# Minibinder mutants against a Holothuria leucospilota V-set protein

The target is an immunoglobulin V-set domain-containing protein from Holothuria leucospilota.

Target sequence: MCEHRQYLELGKSGIISCSFQEGFFGVFWFNTTNYRSEEPILHFTQSSKTGVGYTSGEYDVLENGSLVIINVTFQHETSFTVAYFQSQRDAALYYDVKVVVLGR

Starting binder: NSSERDKEPLRAITRIFFDLANALAKLMKNSDDEEKVEAFAEYLENYLERAFEELAKEIESEEYKRRLRSLGKSFLQFLKELLEDWKKEARNQ

Predicted structure:
């Protein structure tokens, strides 16, 4: 579960924090609420951490599934969605997080 | 523009993947029949493979073809991991 509004500081590394159970199967992060019409910016599963947002160096993901924004800009002041697979027996849960960037 | 057109297959495969992953998880929740679950998982894996092969034909850019293949490979591996973990749990019960 993720707080649906989070505040990050301009020009610093920022974390979109979520509380996922240990041993989750995977998280898929999107920089939009329209996730069904976009590809994930990155995903983190048991076997891999990958995605264009990860390989570009714009984003990372913590072991607990929280998203890292390496350098926060005003372009990051948007809504993100995470698709969260807790176990093999559960369909994905989706959480929207609105990021507010401080430093204006 | 052609860059935005080449993104549509990436969006499509993502949509397909989540539909398949969620369908598989739902079956795993509602069934203890290992043969049924394995057969369905194999069917979904094959469906996903065919889908990304067909979608790759729609992409002009080699960069976006590589991204589609990488994304499809990751999605396929995730489905395999769901099945393998489900089987381990079933055997421990």
């Amino acid at each position: 579960m993720c707080e649906h509004r989070q505040y990050l500081e301009l020009g610093k590394s920022g974390i979109i924090s979520c509380s996922f159970q240990e041993g989750f199967f995977g998280v898929f992060w999107f920089n939009t609420t329209n996730y069904r019409s976009e590809e994930p910016i990155l995903h983190f599963t048991q076997s891999s951490k990958t995605g264009v947002g990860y390989t570009s160096g714009e984003y990372d993901v913590l072991e607990n599934g929280s998203l890292v924004i390496i350098n926060v800009t005003f372009q990051h002041e948007t809504s993100f969605t995470v698709a969260y697979f807790q176990s093999q027996r559960d369909a994905a849960l989706y959480y929207d997080v609105k990021v507010v960037v401080l430093g204006r | 523009n052609s860059s935005e057109r080449d993104k549509e297959p990436l969006r499509a495969i993502t949509r397909i993947f989540f539909d398949l992953a969620n369908a598989l998880a739902k079956l795993m929740k509602n069934s203890d029949d290992e043969e049924k679950v394995e057969a369905f998982a194999e069917y979904l894996e094959n469906y996903l493979e065919r889908a990304f092969e067909e979608l790759a034909k729609e992409i002009e850019s080699e960069e976006y073809k590589r991204r589609l293949r990488s994304l499809g490979k990751s999605f396929l591996q995730f489905l395999k991991e769901l099945l393998e973990d489900w089987k381990k749990e079933a055997r421990n019960q």

All structures and effects described here were computed, and none was confirmed by experiment.

## Helix 1 and the target's Arg36–Pro40 loop

For the Asp19→Ser mutant, the predicted verdict was a binder equivalent to the starting design. Asp19, on the binder's helix 1, had formed a salt bridge with the target's Arg36, whereas the uncharged serine found no stable partner. The binder's Arg15 also lost its hydrogen bond to that residue's backbone. These polar links appeared dispensable, and the starting design remained the incumbent.

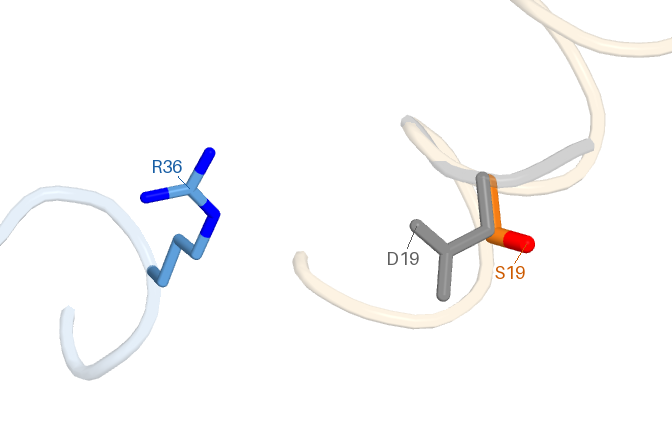
Asp19→Ser beside the target's Arg36, with the old side chain in gray, the new one in orange and the target in blue. In every panel, a dashed line is a polar contact in that particular model; the text counts only contacts that most of the models share.

Per the model, Arg15→Tyr probably left recognition of the target intact. Tyrosine still lay against the target's Arg36 but lacked the arginine's hydrogen bond to its backbone, and the binder's Arg11 lost one to the backbone of the target's Ser37. Packing seemed sufficient at this helix 1 position, but the mutation was not kept.

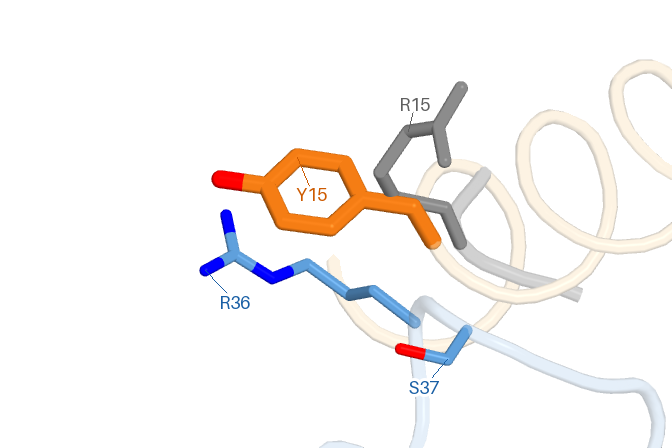
Arg15→Tyr with the target's Arg36 and Ser37.

The Thr14→Val/Phe17→Ala mutations sharply reduced predicted affinity. On helix 1, Thr14 had rested against the target's Phe30, Glu39 and Pro40, and Phe17 against its Phe28. The mutant could not be placed reliably on the target. Losing an aromatic ring or a hydroxyl could each have contributed, and both mutations were dropped.

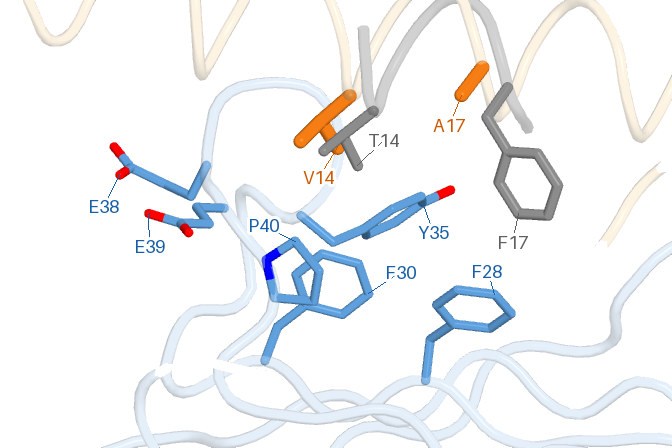
Thr14→Val/Phe17→Ala with target residues including Phe28, Phe30, Glu39 and Pro40.

As modelled, Arg11→His/Phe17→Trp was a large loss for binding, and the pair was discarded. The binder's Arg11 had packed along the target's Ser37 and Glu38, hydrogen-bonding to the backbone of the first and forming a salt bridge with the second. Histidine is shorter and mostly uncharged, while tryptophan may have been too bulky beside the target's Phe28. No trustworthy complex emerged to distinguish these explanations.

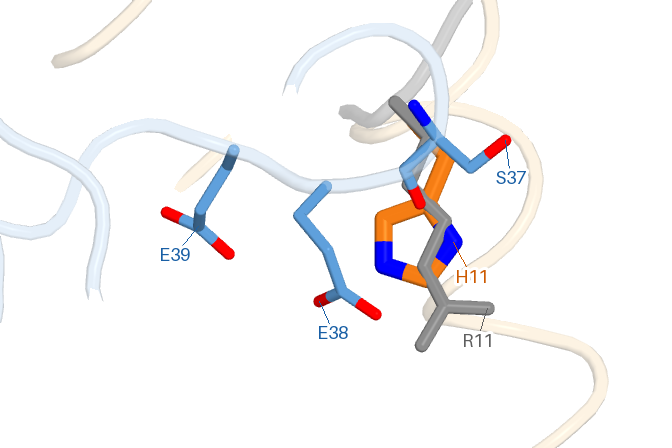
Arg11→His with the target's Ser37, Glu38 and Glu39.

## Helix 1 and the target's Ser87–Asp90 loop

Scoring Met28→Leu suggested better binding, and this mutant became the incumbent. Late in helix 1, leucine kept the methionine's packing against the target's Gln88, although a hydrogen bond from the binder's backbone to the target's Arg89 disappeared. The contacts did not explain the gain, though a less flexible side chain may have been cheaper to hold in place.

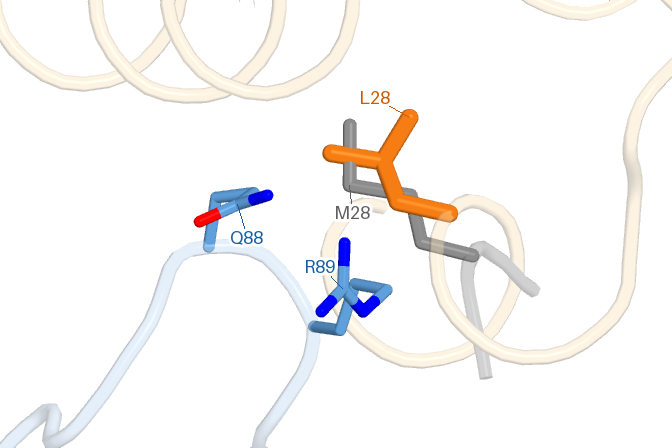
Met28→Leu with the target's Gln88 and Arg89.

For Ala25→Gln/Glu58→Arg, the computed verdict was a greatly improved binder, and both mutations were carried forward. On helix 1, Ala25 had touched only the target's Asp90. Glutamine reached the target's Phe85, Gln88 and Arg89, and hydrogen-bonded to the backbone at Ser87 and Asp90, a natural role for an amide beside a loop. The binder's Phe18 also gained contact with the target's Tyr94, and its Leu28 with Arg89, while Arg11, Arg15 and Asn22 gave up some contacts.

Position 58, on helix 2, had no lasting target contact before or after. Gln25 was thus the likelier cause, but it was never tested alone.

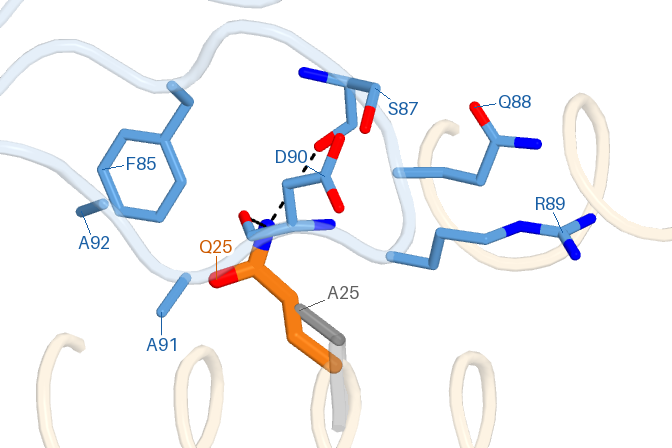
Ala25→Gln with the target's Phe85 and Ser87 through Ala92.

According to the model, Gln25→Asn/Glu89→Tyr severely impaired recognition, so the incumbent stood. The shorter asparagine hydrogen-bonded to the target's backbone at Gln88 and Asp90 but no longer packed against its Phe85 or Arg89. On helix 3, Glu89 had made a salt bridge with the target's Arg89 and a hydrogen bond with its Gln88, whereas tyrosine packed and hydrogen-bonded only with Arg89. The binder's Lys29 also lost its salt bridge to the target's Asp90. Reduced reach, lost charge or both could have been responsible.

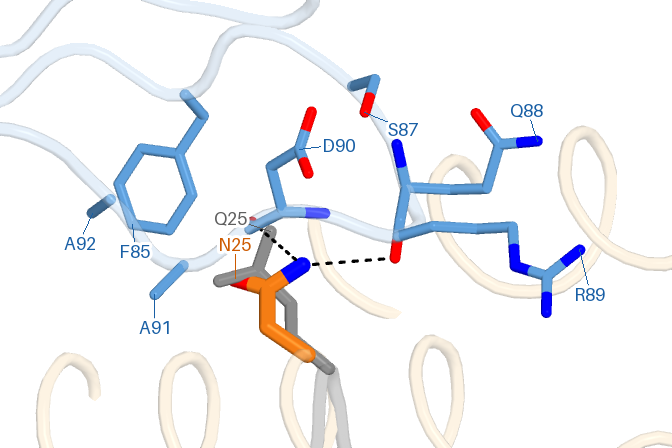
Gln25→Asn with the target's Phe85 and Ser87 through Ala92.

## Helix 3 along the target's strands and loops

The Phe78→Tyr substitution greatly reduced predicted affinity and was rejected. The binder's Phe78 had sat among the target's Phe25, Phe28, Thr45 and Phe85, and with tyrosine the model found no dependable binding arrangement. This largely aromatic site may have offered the added hydroxyl neither room nor a suitable partner.

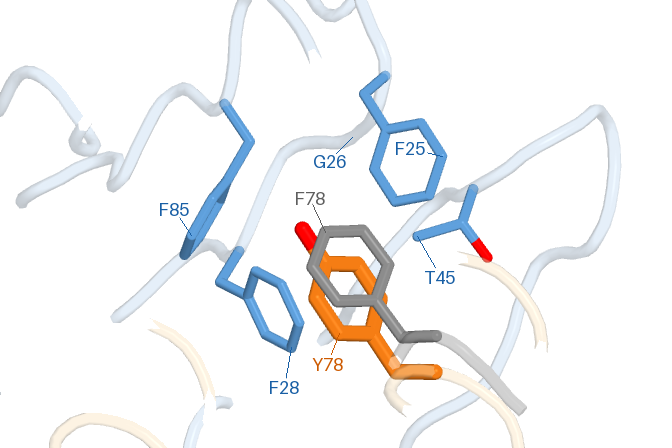
Phe78→Tyr with the target's Phe25, Gly26, Phe28, Thr45 and Phe85.

By the model's account, Arg67→Val was a heavy loss for binding, and it was not retained. Valine preserved the arginine's packing against the target's Val52 but could not replace its salt bridge with Glu39. On helix 1, Phe18 lost the target's Tyr94 and Ala21 lost its Phe85. The charge pair may therefore have helped seat the whole binder.

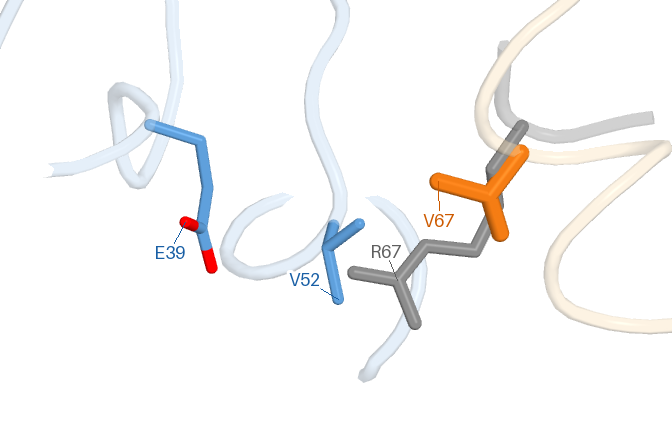
Arg67→Val with the target's Glu39 and Val52.

Scoring Leu82→Thr suggested much poorer binding, and leucine stayed. Both side chains touched the target's Phe25 and Gln88, but the smaller, more polar threonine probably covered the ring less well. Helix 3 picked up contacts with the target's Gln46 and Pro40, while helix 1 lost some at its Phe85, Tyr94 and Ser87, hinting at a shift in position.

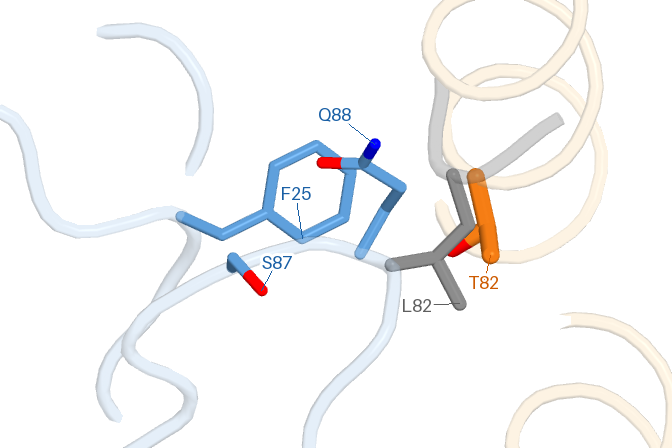
Leu82→Thr with the target's Phe25, Ser87 and Gln88.

For Leu82→Glu/Asp85→Gln, the predicted verdict was a badly impaired binder, and neither mutation was kept. Both helix 3 positions still touched the target's Phe25 and Gln88, but the binder's Gln25 lost its Ser87 hydrogen bond and Gln88 packing. Putting a carboxylate against an aromatic ring was a plausible cost, consistent with the threonine result, although Gln85 may have shared the blame.

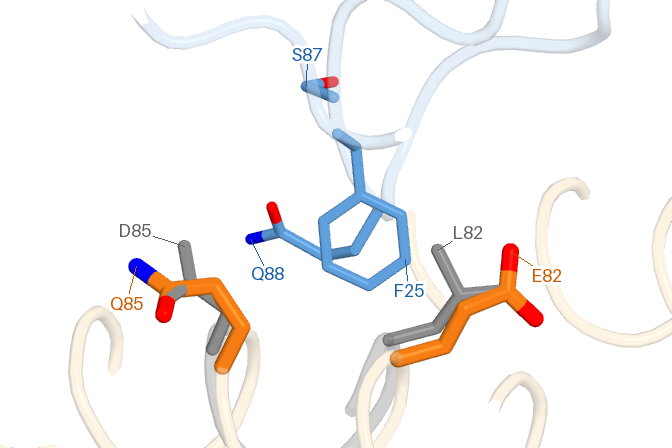
Leu82→Glu/Asp85→Gln with the target's Phe25, Ser87 and Gln88.

Per the model, Phe78→Met greatly weakened recognition, and it was set aside. Methionine touched the same target residues, Phe25, Phe28, Thr45 and Phe85, so contacts alone did not account for the drop. Taken with the tyrosine mutant, this suggested that the site needed a flat, fully nonpolar ring.

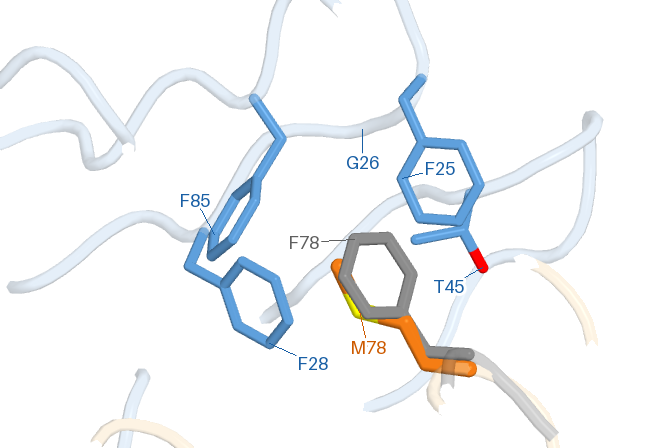
Phe78→Met with the target's Phe25, Gly26, Phe28, Thr45 and Phe85.

The Ser74→Gly substitution reduced computed affinity and was not adopted. In the incumbent, Ser74 packed against and hydrogen-bonded to the target's His43, which glycine only grazed. The lost hydroxyl was a likely cause, and glycine may also have loosened helix 3.

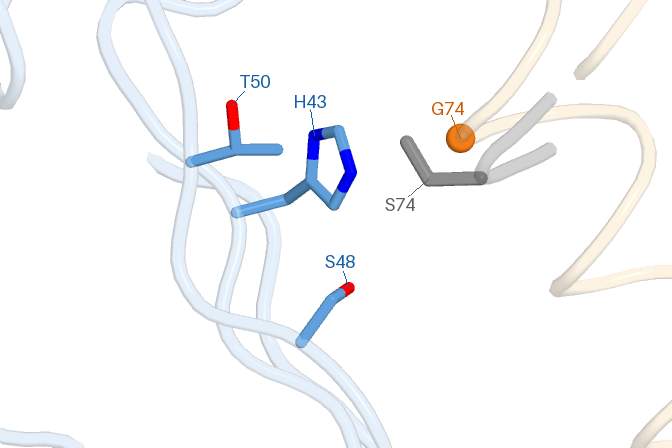
Ser74→Gly with the target's His43, Ser48 and Thr50.

As modelled, Ser74→Leu/Gln77→Lys was a major loss for binding, leaving the incumbent in place. Leucine packed against the target's His43 and Thr50 but could not make the serine's hydrogen bond. The binder's position 77 stayed peripheral, brushing the target's Ser48 instead of Ser47, and helix 1 lost contacts with the target's Glu39, Phe85 and Tyr94. Bulk at position 74 may have displaced the binder, though the lysine's share was unresolved.

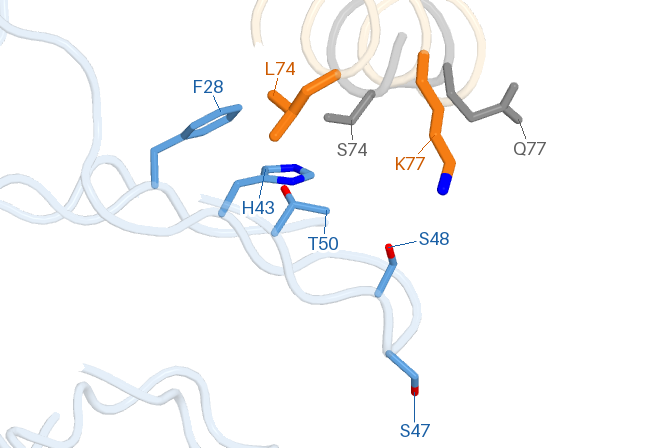
Ser74→Leu/Gln77→Lys with the target's Phe28, His43, Ser47, Ser48 and Thr50.

## Both helices and the target's aromatic face and rim

Scoring Phe18→Asp/Asn22→Arg suggested far poorer binding, and both mutations were dropped. On helix 1, Phe18 had covered the target's Phe28, Phe30, Ala83, Phe85 and Tyr94, while Asn22 had no persistent contact in the incumbent. The mutant's position on the target was too uncertain to read. A small charged group on this hydrophobic patch was the likelier problem, although the arginine was not tested separately.

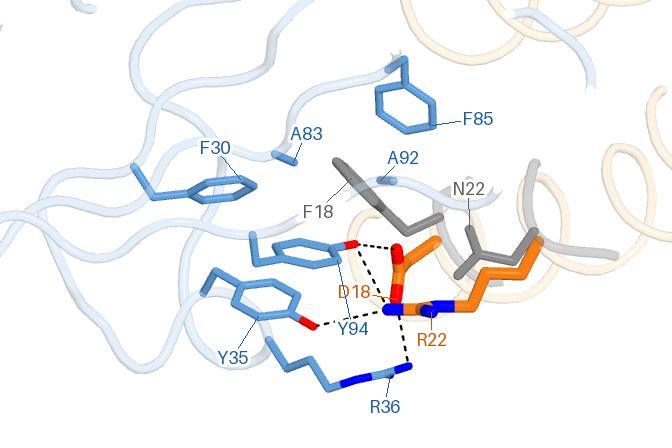
Phe18→Asp/Asn22→Arg with target residues including Phe30, Arg36, Ala83, Phe85 and Tyr94.

For Leu82→Met, the modelled verdict was an impaired binder, and leucine was retained. Methionine still met the target's Phe25 and Gln88, but the binder's Gln25 lost its packing on Gln88, and Thr14 its packing on the target's Glu39. The penalty was smaller than with threonine or the glutamate-containing pair, suggesting that this helix 3 site favored hydrophobicity, and leucine's shape in particular.

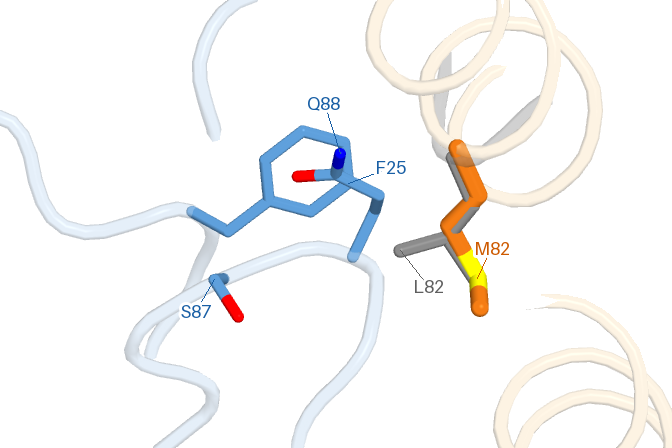
Leu82→Met with the target's Phe25, Ser87 and Gln88.

According to the model, the reversion Leu28→Met probably impaired recognition, so Leu28 stayed. Leucine had packed against the target's Gln88 and Arg89, whereas methionine kept only Gln88, and the binder's Phe18 lost the target's Tyr94. The preference for leucine on helix 1 thus held both with and without Gln25 and Arg58.

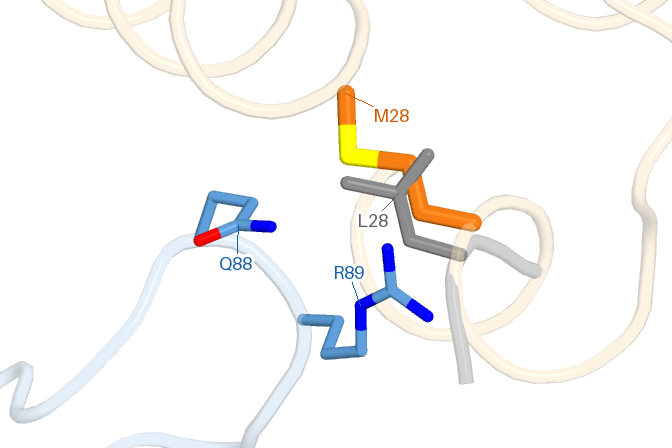
Leu28→Met with the target's Gln88 and Arg89.

The Asp85→Ala substitution enhanced predicted affinity, and this mutant became the incumbent. On helix 3, alanine kept the aspartate's packing against the target's Phe25 and Gln88. The gain came even though the binder's Leu28 lost contact with the target's Arg89 and its Lys29 lost the Asp90 salt bridge. Removing a charge beside the ring may have lowered the cost of shedding water, and alanine also suits a helix better.

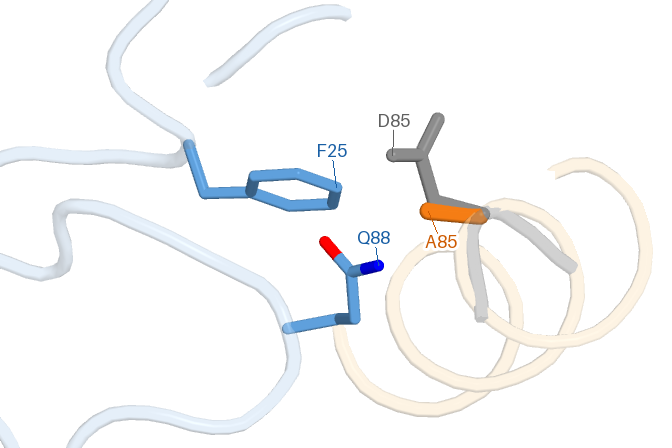
Asp85→Ala with the target's Phe25 and Gln88.

By the model's account, Asn22→Asp/Ser74→Gly was a loss for binding, and the pair was not kept. On helix 1, Asn22 had only brushed the target's Ala91, while aspartate formed a salt bridge with its Arg36. On helix 3, glycine again gave up the hydrogen bond and most contact with the target's His43. Since Ser74→Gly had lowered predicted binding by itself, the new bridge apparently failed to compensate.

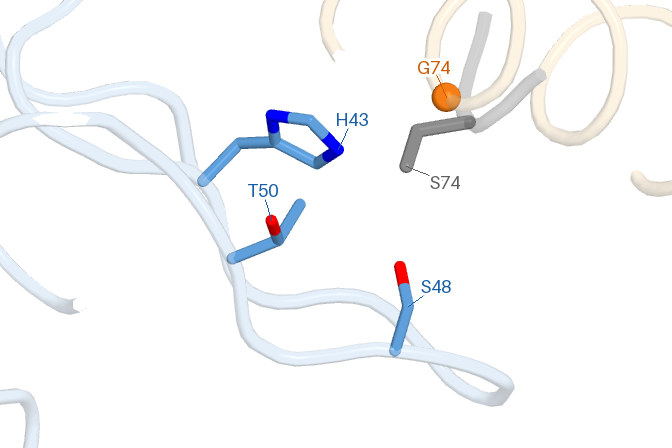
Ser74→Gly with the target's His43, Ser48 and Thr50.

## The whole interface

The best design carried Ala25→Gln/Met28→Leu/Glu58→Arg/Asp85→Ala. It was predicted to bind far better than the starting design, with a confidently modelled interface.

Final binder: NSSERDKEPLRAITRIFFDLANALQKLLKNSDDEEKVEAFAEYLENYLERAFEELAKRIESEEYKRRLRSLGKSFLQFLKELLEAWKKEARNQ

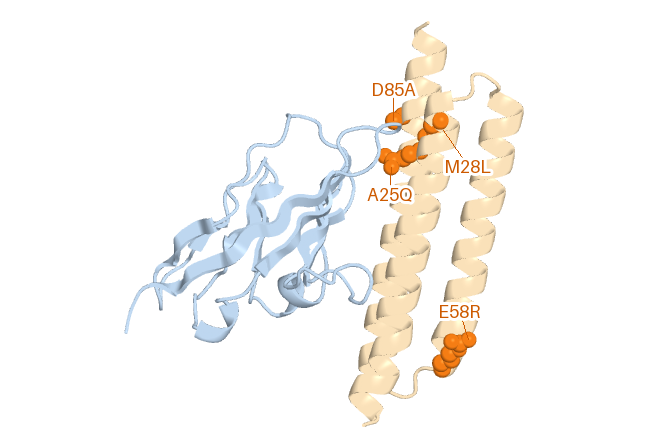
The final complex, with the target in pale blue, the binder in pale orange and the side chains that differ from the start as orange spheres.

The predictions favored a nonpolar core over the target's Phe25, Phe28, Phe30 and Phe85, supplied by the binder's Phe18, Phe78 and Leu82. Position 78 accepted neither tyrosine nor methionine, and leucine beat every alternative tried at 82. The binder's Arg11, Thr14, Phe17 and Phe18 were changed only in double mutants, all with large predicted losses, so the case for each was less direct.

Around the target's Ser87–Asp90 loop, the model favored glutamine at binder position 25, long enough to pack and reach the backbone, although that evidence came from paired mutations. It also preferred leucine at 28 and a small, uncharged alanine at 85. The separate contributions of the binder's Arg58 and Glu89 remained unknown.

Among polar contacts, the predictions favored keeping the binder's Arg67 paired with the target's Glu39, and a small hydroxyl side chain at position 74 against the target's His43. Polar links to the target's Arg36 seemed to matter little. The changes to avoid, on this computed evidence, were adding polar or charged groups against the aromatic face, removing its ring partners, and giving up the Glu39 salt bridge or the His43 hydrogen bond.